# Substitutions in a nanobody against a C-GCAxxG-C-C family protein

The target is a C-GCAxxG-C-C family protein from Methanomassiliicoccales, possibly a single domain of it, and the binder is a 113-residue nanobody. Every structure and binding verdict here comes from computation, with no experimental measurement behind it.

Target sequence: MLSEKDVDRLFDMGFDCSQIVFGEFAERFGLKKEDAYRIAGCFGIGMAQDGVCGAVSGGMMALGLAFGNDAPGDLSKKDALFKMRDELVKEFKIRNADVNCPELLGQKIYTLEDLMLTRPTGIYKDCPKYCIDVIEIVEKMLH

Starting design: DVQLVESGGGLVQPGGSLRLSCAASESLSGIFLMAWYRQGPGEQRELVAVIALDGTAVYADSVKGRFTISRDNAKNMVYLLMSNLRPEDTAVYYCNRDYNGPWGQGTQVTVSS

This is the structural model for those sequences.
């Protein structure tokens, strides 16, 4: 399982929270890690919409890949998926108090320039923890 | 842990130029962002410039148009070319990949007439 140091190293390579979290589950469910990175690429930093933390959205993608409904009219599977999504959000909030990127960072981030200017200022110091929390929560659901 | 050694500082007159160097103990080829920071007397350390692995650079407003950051990944070096220096640029300059450290000794730049 990834450590916070491992996650921080992936941030150093230019990956964001959604890519890191989704990438951890991808190959287990038959998706190449590189494809998971491409799919998750726009979901980091609250999707530039003051939205959900990229770690959480990456976890939601992992739940979808593992358990998502893929047949017409499969409401039972959809309901089960929504319950898992809600449990992920609930557990994350217990550990971290909020799920939205601006609330977790204390700052709104929209562009790559914003990311480049803010990454070196230390506002992302807890992002490895957020990634690990989501990975742990999703792992628990898989067992 | 990456060790970073800053050099190239000195005493310079207003309007002058200096080139700072940062030597890294490990390869920079896997490090997305490298940055220069500075800390003036009695001030907090502040970001000056950031450069991505592909050479894309962004600057603090206070230094735009006067400073140029560059990196040589093959040599594990980061540079800061400072031009048109002002007394308010007086500071200890540091390079790093992350605000959380670890920090080198820095290199002193003093701008005075």
């Amino acid at each position: 399982m990834l450590s916070e140091k491992d996650v921080d190293r992936l941030f150093d390579m230019g990956f964001d929270c959604s890519q890191i979290v989704f990438g951890e589950f991808a190959e287990r469910f038959g998706l190449k890690k590189e494809d998971a990175y491409r799919i998750a690429g726009c979901f980091g930093i609250g999707m530039a919409q003051d939205g959900v933390c990229g770690a959480v959205s990456g976890g939601m993608m992992a739940l979808g890949l593992a358990f998502g409904n893929d047949a017409p009219g499969d409401l039972s599977k959809k309901d089960a998926l929504f319950k898992m999504r809600d449990e992920l959000v609930k557990e994350f909030k217990i550990r971290n108090a909020d799920v939205n990127c601006p609330e977790l960072l204390g700052q709104k981030i929209y562009t790559l320039e914003d990311l480049m200017l803010t990454r070196p200022t230390g506002i992302y110091k807890d992002c490895p923890k957020y990634c690990i929390d989501v990975i742990e929560i999703v792992e628990k659901m898989l067992h | 842990d990456v060790q970073l050694v800053e050099s190239g500082g000195g005493l310079v007159q207003p309007g002058g130029s200096l080139r700072l160097s940062c030597a890294a103990s490990e390869s920079l080829s896997g490090i997305f962002l490298m940055a220069w920071y500075r800390q003036g007397p009695g001030e907090q350390r502040e970001l000056v410039a950031v450069i991505a692995l592909d050479g894309t650079a962004v600057y603090a407003d206070s230094v735009k148009g006067r400073f140029t950051i560059s990196r040589d990944n093959a040599k594990n070096m980061v540079y800061l070319l400072m031009s048109n220096l002002r007394p308010e640029d007086t500071a200890v300059y540091y390079c790093n990949r992350d605000y959380n450290g670890p920090w080198g000794q820095g290199t002193q730049v003093t701008v005075s007439s």

Numbering is sequential along each chain, not by an antibody scheme.

The nanobody starts out spanning two stretches of the target. At one, binder F32 in CDR1 makes a backbone hydrogen bond with target D12, and R97 in CDR3 forms a salt bridge with the same aspartate. At the other, binder L33, L47, V50, T56 and V58 cover a helix bearing target M116 and L117. Target P120, in the following loop, sits among binder A35, Y37, L47 and V50, and its backbone hydrogen-bonds with Y37 and Y99.

Each mutant is built on the working design, meaning the best so far, and compared with it.

## A to Q at position 52, D to S at position 98

Binder A52 in CDR2 only grazes target M116, while D98 in CDR3 sits near the like-charged target D8. This mutant is flagged as probably indistinguishable from the working design, which stays as it is.

Q52 just brushes target L112 and M116, and S98 has no lasting contact. Removing a repulsion sounds useful, but here it brings no evident gain.

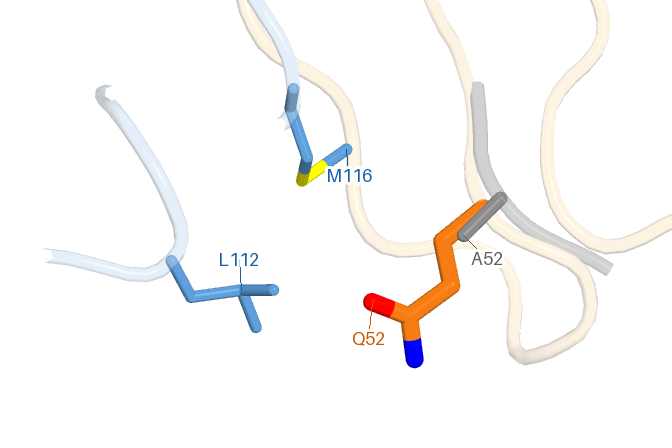
A to Q at position 52 beside target L112 and M116, with the old side chain gray, the new one orange and the target's residues blue. Only one of the repeated predictions is pictured each time, with dashes for its possible hydrogen bonds; some don't hold up in repeat predictions, and the text doesn't count them.

## D to N at position 98, Y to E at position 99

D98 is still near target D8, and Y99 rests against target T121 while bonding backbone to backbone with P120. What this pair produces is tighter predicted binding, and both substitutions carry forward.

N98 now lies against target P120, as does binder L33, and E99 keeps the tyrosine's contacts. A neutral amide may help by shedding the charge while reaching the proline, which serine does not, though either substitution could be responsible.

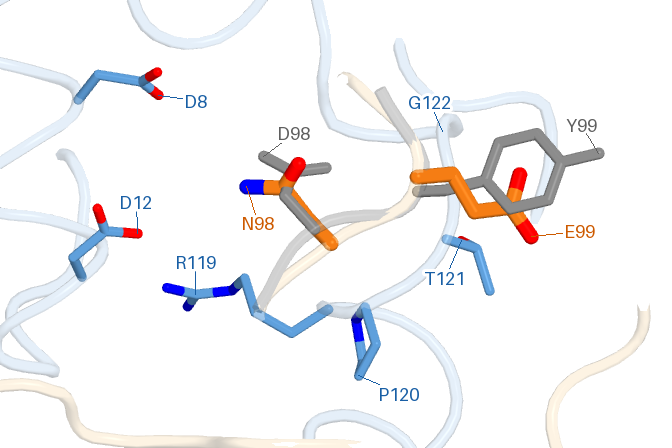
D to N at position 98 and Y to E at position 99, with target D8, D12 and R119 through G122.

## N to D at position 98, N to D at position 100

N98 touches target P120, and N100 skims target G122 and K125. The predicted affinity of this mutant trails that of the working design, so it is dropped.

D98 still reaches P120, but D100 holds no steady contact and binder L33 leaves the proline. With E99 between the aspartates, CDR3 carries a run of acids, plausibly a poor match for a site that includes target D8 and D12.

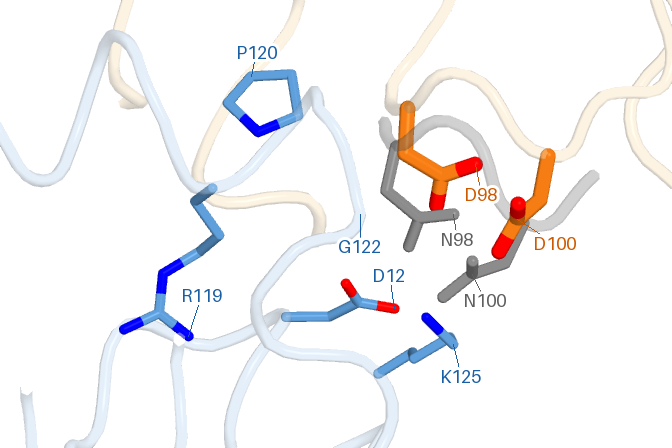
N to D at positions 98 and 100, with target D12, R119, P120, G122 and K125.

## F to W at position 32, R to K at position 97

In the working design, F32 lies against target M13 and G14 and bonds to the D12 backbone, while R97 supplies the salt bridge to D12. The prediction is probably tighter binding, and this becomes the working design.

W32 keeps those contacts and extends to target L112 and L115. K97 preserves the salt bridge, while binder L33 slips off P120. The larger indole bridging both target stretches is the likeliest explanation, although the lysine may contribute.

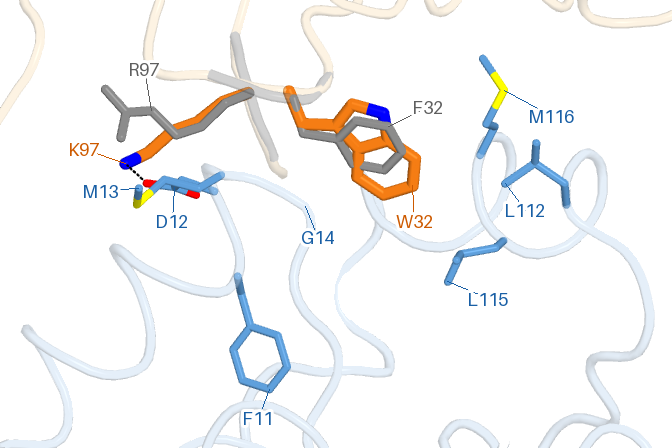
F to W at position 32 and R to K at position 97, with target F11 through G14, L112, L115 and M116.

## L to F at position 33, N to T at position 98

L33 in CDR1 nestles against target M116 and R119, and N98 against P120. Together these substitutions produce much weaker predicted binding and are discarded.

F33 adds target L115, but binder W32 loses L112, and T98 only brushes P120 and T121. The new ring may crowd the neighboring tryptophan, while the branched threonine seems to fit the proline less well.

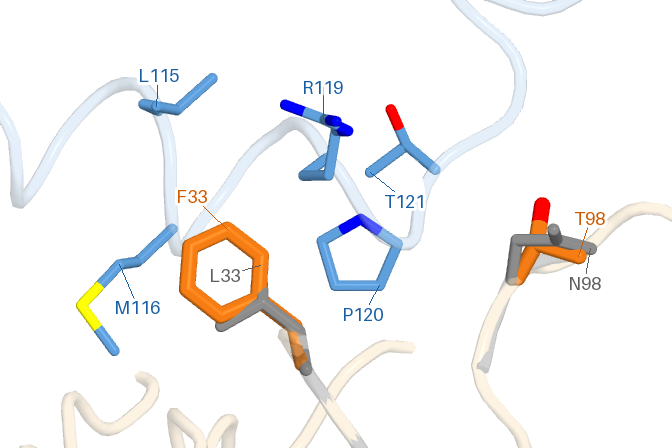
L to F at position 33 and N to T at position 98, with target L115, M116 and R119 through T121.

## L to F at position 33, N to G at position 100

L33 contacts target M116 and R119, whereas N100 has only a glancing contact with target K125. The affinity expected from this pair falls below the working design's, and neither is kept.

F33 again reaches L115, binder Y37 gains contact with P120, and G100 has no stable partner. These contacts don't explain the decline; a strained ring or a floppier CDR3 is possible.

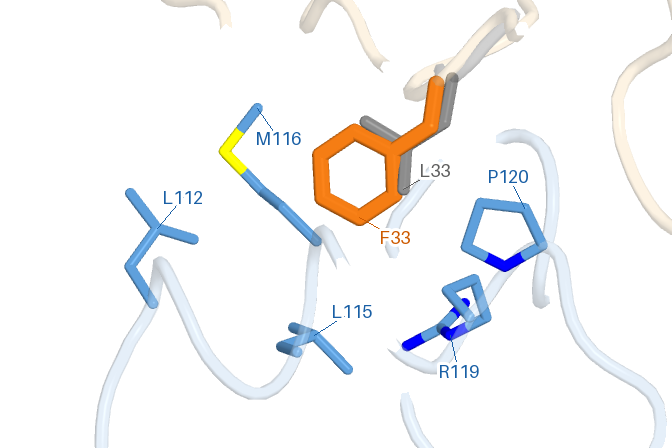
L to F at position 33, with target L112, L115, M116, R119 and P120.

## A to L at position 35, N to G at position 98

Binder A35 and N98 both touch target P120. The mutant is flagged as probably far looser than the working design and is set aside.

L35 still meets the proline, but G98 merely grazes target R119. Binder Y37 trades its hydrogen bond to P120 for simple contact, V50 loses P120, and T56 loses M116. Leucine may overfill the space around the proline, while glycine removes a supporting side chain.

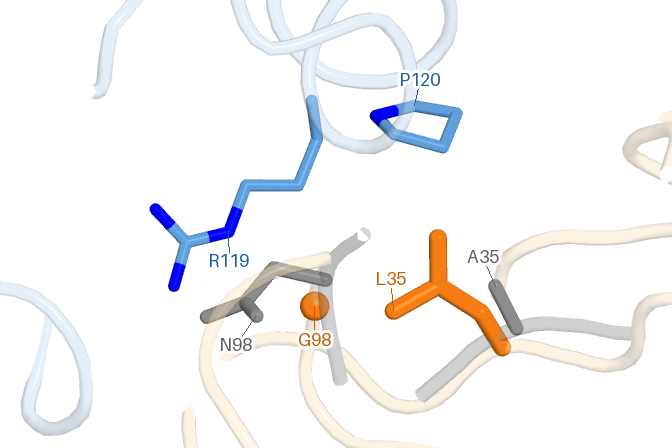
A to L at position 35 and N to G at position 98, with target R119 and P120.

## I to N at position 31, L to F at position 33

I31 lightly touches target D12, and L33 sits against M116 and R119. The result is far weaker predicted binding, so the working design stands.

The complex cannot be modelled reliably, leaving no new contacts to interpret. Changing both neighbors of W32 might unsettle CDR1, but that is conjecture.

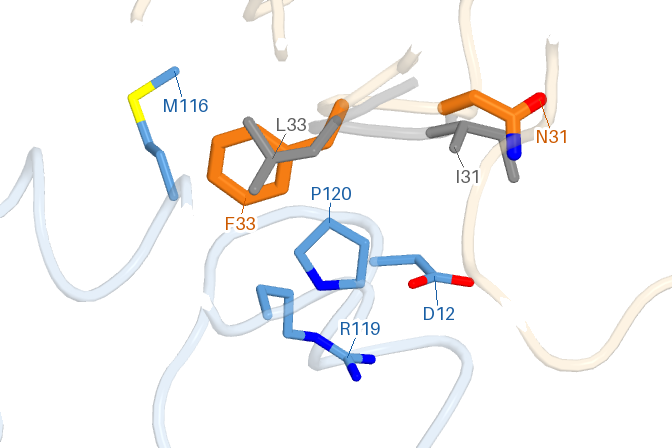
I to N at position 31 and L to F at position 33, with target D12, M116, R119 and P120.

## W to L at position 32, N to D at position 98

W32 spans target M13, G14, L112 and L115, and N98 meets P120. Predicted affinity here lags far behind the working design's, and the mutant is dropped.

L32 retains the backbone bond but touches only D12 and G14. D98 stays on P120, while binder L47 loses that proline and K97 fits less closely against D12. Leucine appears too short to bridge the site, and the restored acid may add to the cost.

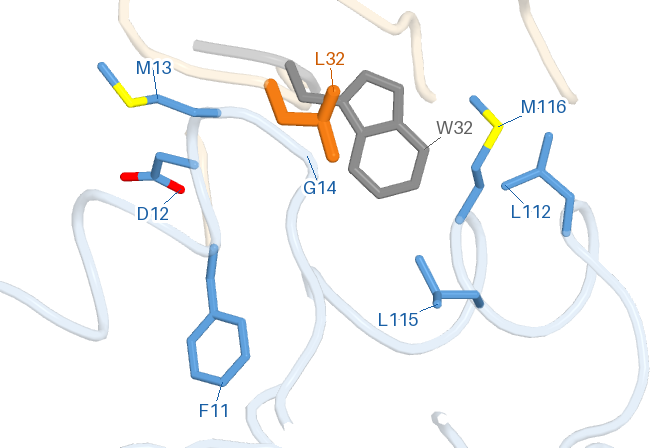
W to L at position 32, with target F11 through G14, L112, L115 and M116.

## G to D at position 30, L to F at position 33

G30 skims target D12 and M13, and L33 leans on M116 and R119. This combination is probably looser than the working design and is not retained.

D30 remains peripheral, though it puts an acid near D12, and F33 again adds L115. Every mutant containing F33 has scored lower, which suggests leucine fits better, although phenylalanine never appears alone.

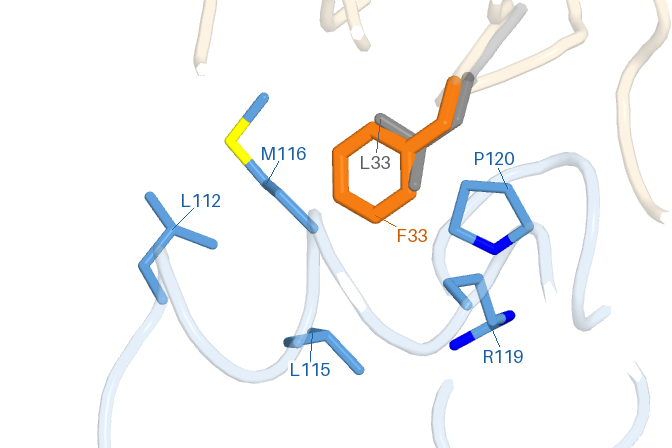
L to F at position 33, with target L112, L115, M116, R119 and P120.

## W to F at position 32, E to Y at position 99

W32 reaches across to target L112 and L115, while E99 touches T121 and bonds to the P120 backbone. Restoring both starting residues produces weaker predicted binding, so neither reversion stays.

F32 keeps the D12 bond and G14 but loses M13 and both leucines. Y99 matches the glutamate's contacts, and at P120 binder Y37 gains contact as N98 loses it. The shorter reach at position 32 is the most apparent cause.

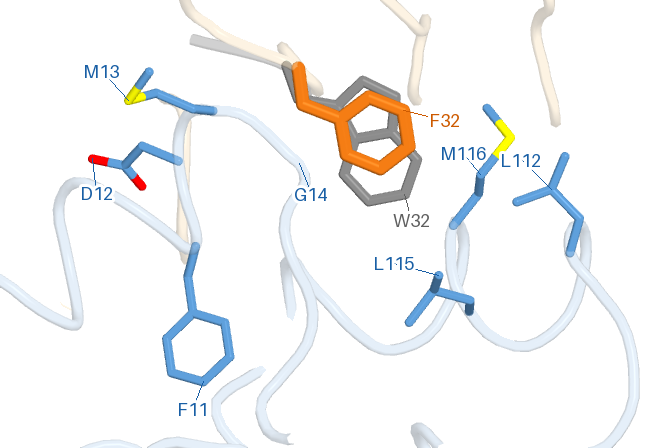
W to F at position 32, with target F11 through G14, L112, L115 and M116.

## T to W at position 56, E to Y at position 99

T56 in CDR2 rests on target M116, and E99 engages P120 and T121. The computed affinity trails the working design's, and the pair is discarded.

W56 adds target L112 and binder Y37 moves against P120, but Y99 loses the backbone hydrogen bond. Tyrosine makes that bond in other designs, so the bulky tryptophan may be shifting the fit.

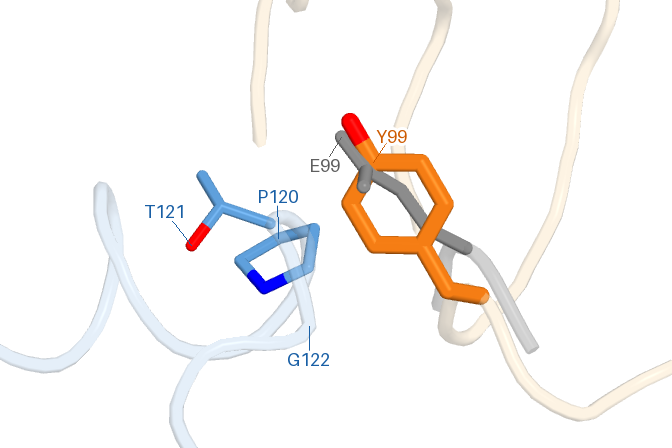
E to Y at position 99, with target P120, T121 and G122.

## L to G at position 33, T to S at position 56

L33 and T56 both contact target M116, with L33 also meeting R119. The mutant is flagged as probably much looser and goes no further.

No dependable bound arrangement emerges. Both substitutions strip carbon from around M116, so lost hydrophobic cover is a reasonable guess.

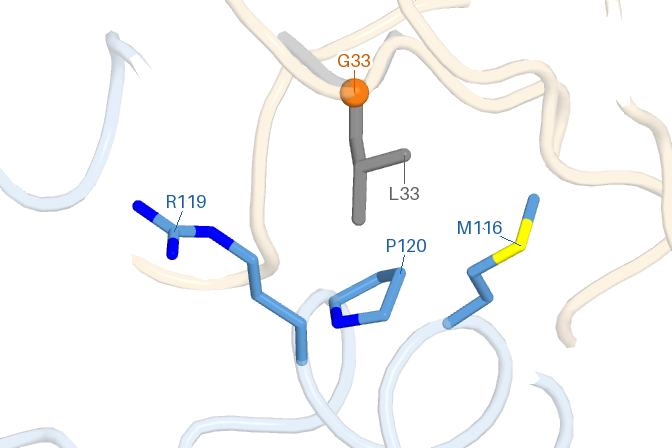
L to G at position 33, with target M116, R119 and P120.

## W to F at position 32, E to L at position 99

W32 covers target M13, G14, L112 and L115, and E99 sits at P120 and T121. What these substitutions produce is weaker predicted binding, leaving the working design unchanged.

F32 holds M13 and G14 but again misses the leucines, while L99 keeps the backbone bond and T121. Since position 99 makes the same contacts, the missing indole seems the likelier cause, though the lost charge could matter.

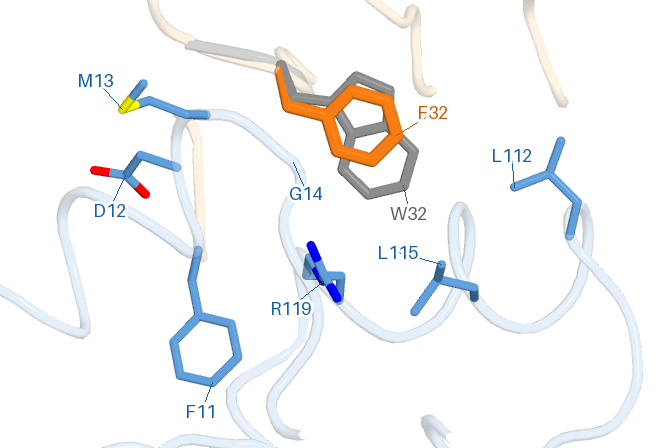
W to F at position 32, with target F11 through G14, L112, L115 and R119.

## I to V at position 51, T to R at position 56

I51 in CDR2 has no consistent target contact, and T56 touches M116. The predicted affinity exceeds that of the working design, and both substitutions are adopted.

V51 stays off the target and R56 lies against M116, so the contacts don't explain the gain. Arginine's long aliphatic stem may cover methionine well, and its charge may suit nearby target E113, but no salt bridge appears and V51 could act indirectly.

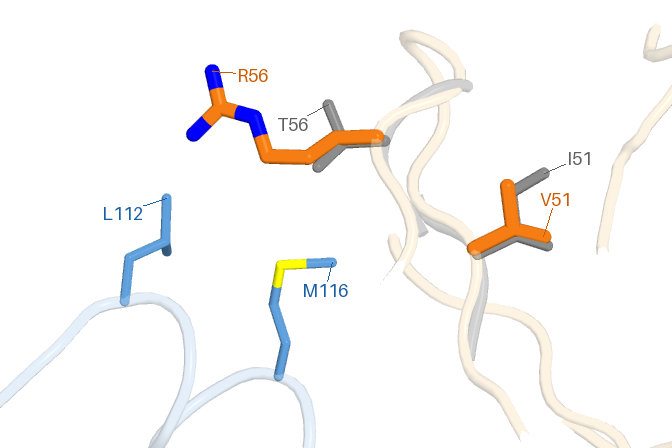
I to V at position 51 and T to R at position 56, with target L112 and M116.

## V to E at position 50, R to Q at position 56

V50 contacts target M116 and P120, and R56 contacts M116. This mutant is probably far looser than the working design and is not kept.

E50 retains only M116, and Q56 just brushes L112 and M116. Binder E99 gains contact with P120, but A35 loses it, Y37 loses its hydrogen bond, and L47 leaves target L117. A carboxylate in this hydrophobic cluster is likely costly, and losing the arginine may compound that.

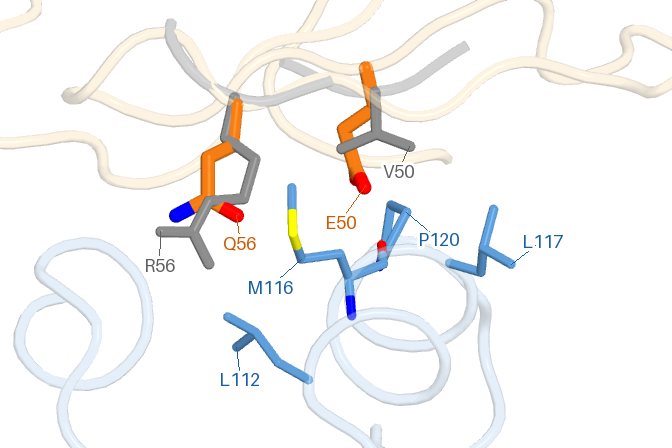
V to E at position 50 and R to Q at position 56, with target L112, M116, L117 and P120.

## The best design and what the target wants

The best design carries W32, V51, R56, K97, N98 and E99. Its interface is modelled confidently, and its predicted binding is far better than the starting design's.

Final design: DVQLVESGGGLVQPGGSLRLSCAASESLSGIWLMAWYRQGPGEQRELVAVVALDGRAVYADSVKGRFTISRDNAKNMVYLLMSNLRPEDTAVYYCNKNENGPWGQGTQVTVSS

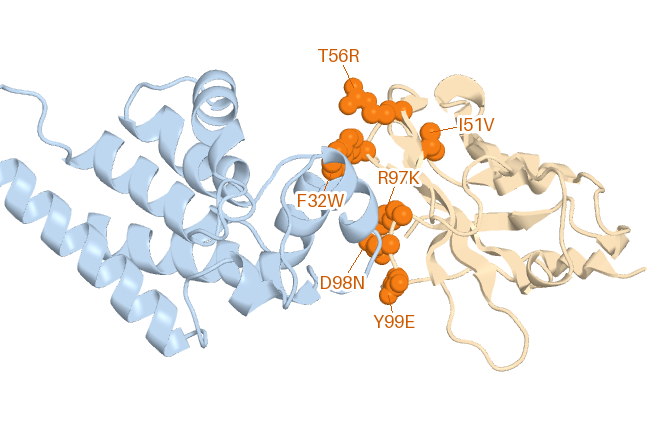
The whole final complex, target pale blue and binder pale orange, with side chains that differ from the start as orange spheres.

The predictions favor a large aromatic at binder position 32, where tryptophan links target M13 and G14 to L112 and L115, and a positive residue at 97 to pair with target D12. Over target M116 and L117, they favor medium aliphatic side chains at 33, 47, 50 and 58, with arginine at 56. Around target P120, they favor a small residue at 35, the hydrogen bond from Y37 and a neutral asparagine at 98. Position 99 binds partly through its backbone, with glutamate in the best designs.

The predictions argue against shrinking 32, putting phenylalanine or glycine at 33, enlarging 35, placing an acid at 50 or adding more acids to CDR3. Because substitutions always come in pairs here, each preference is an inference, best supported where it recurs, as at positions 32 and 33.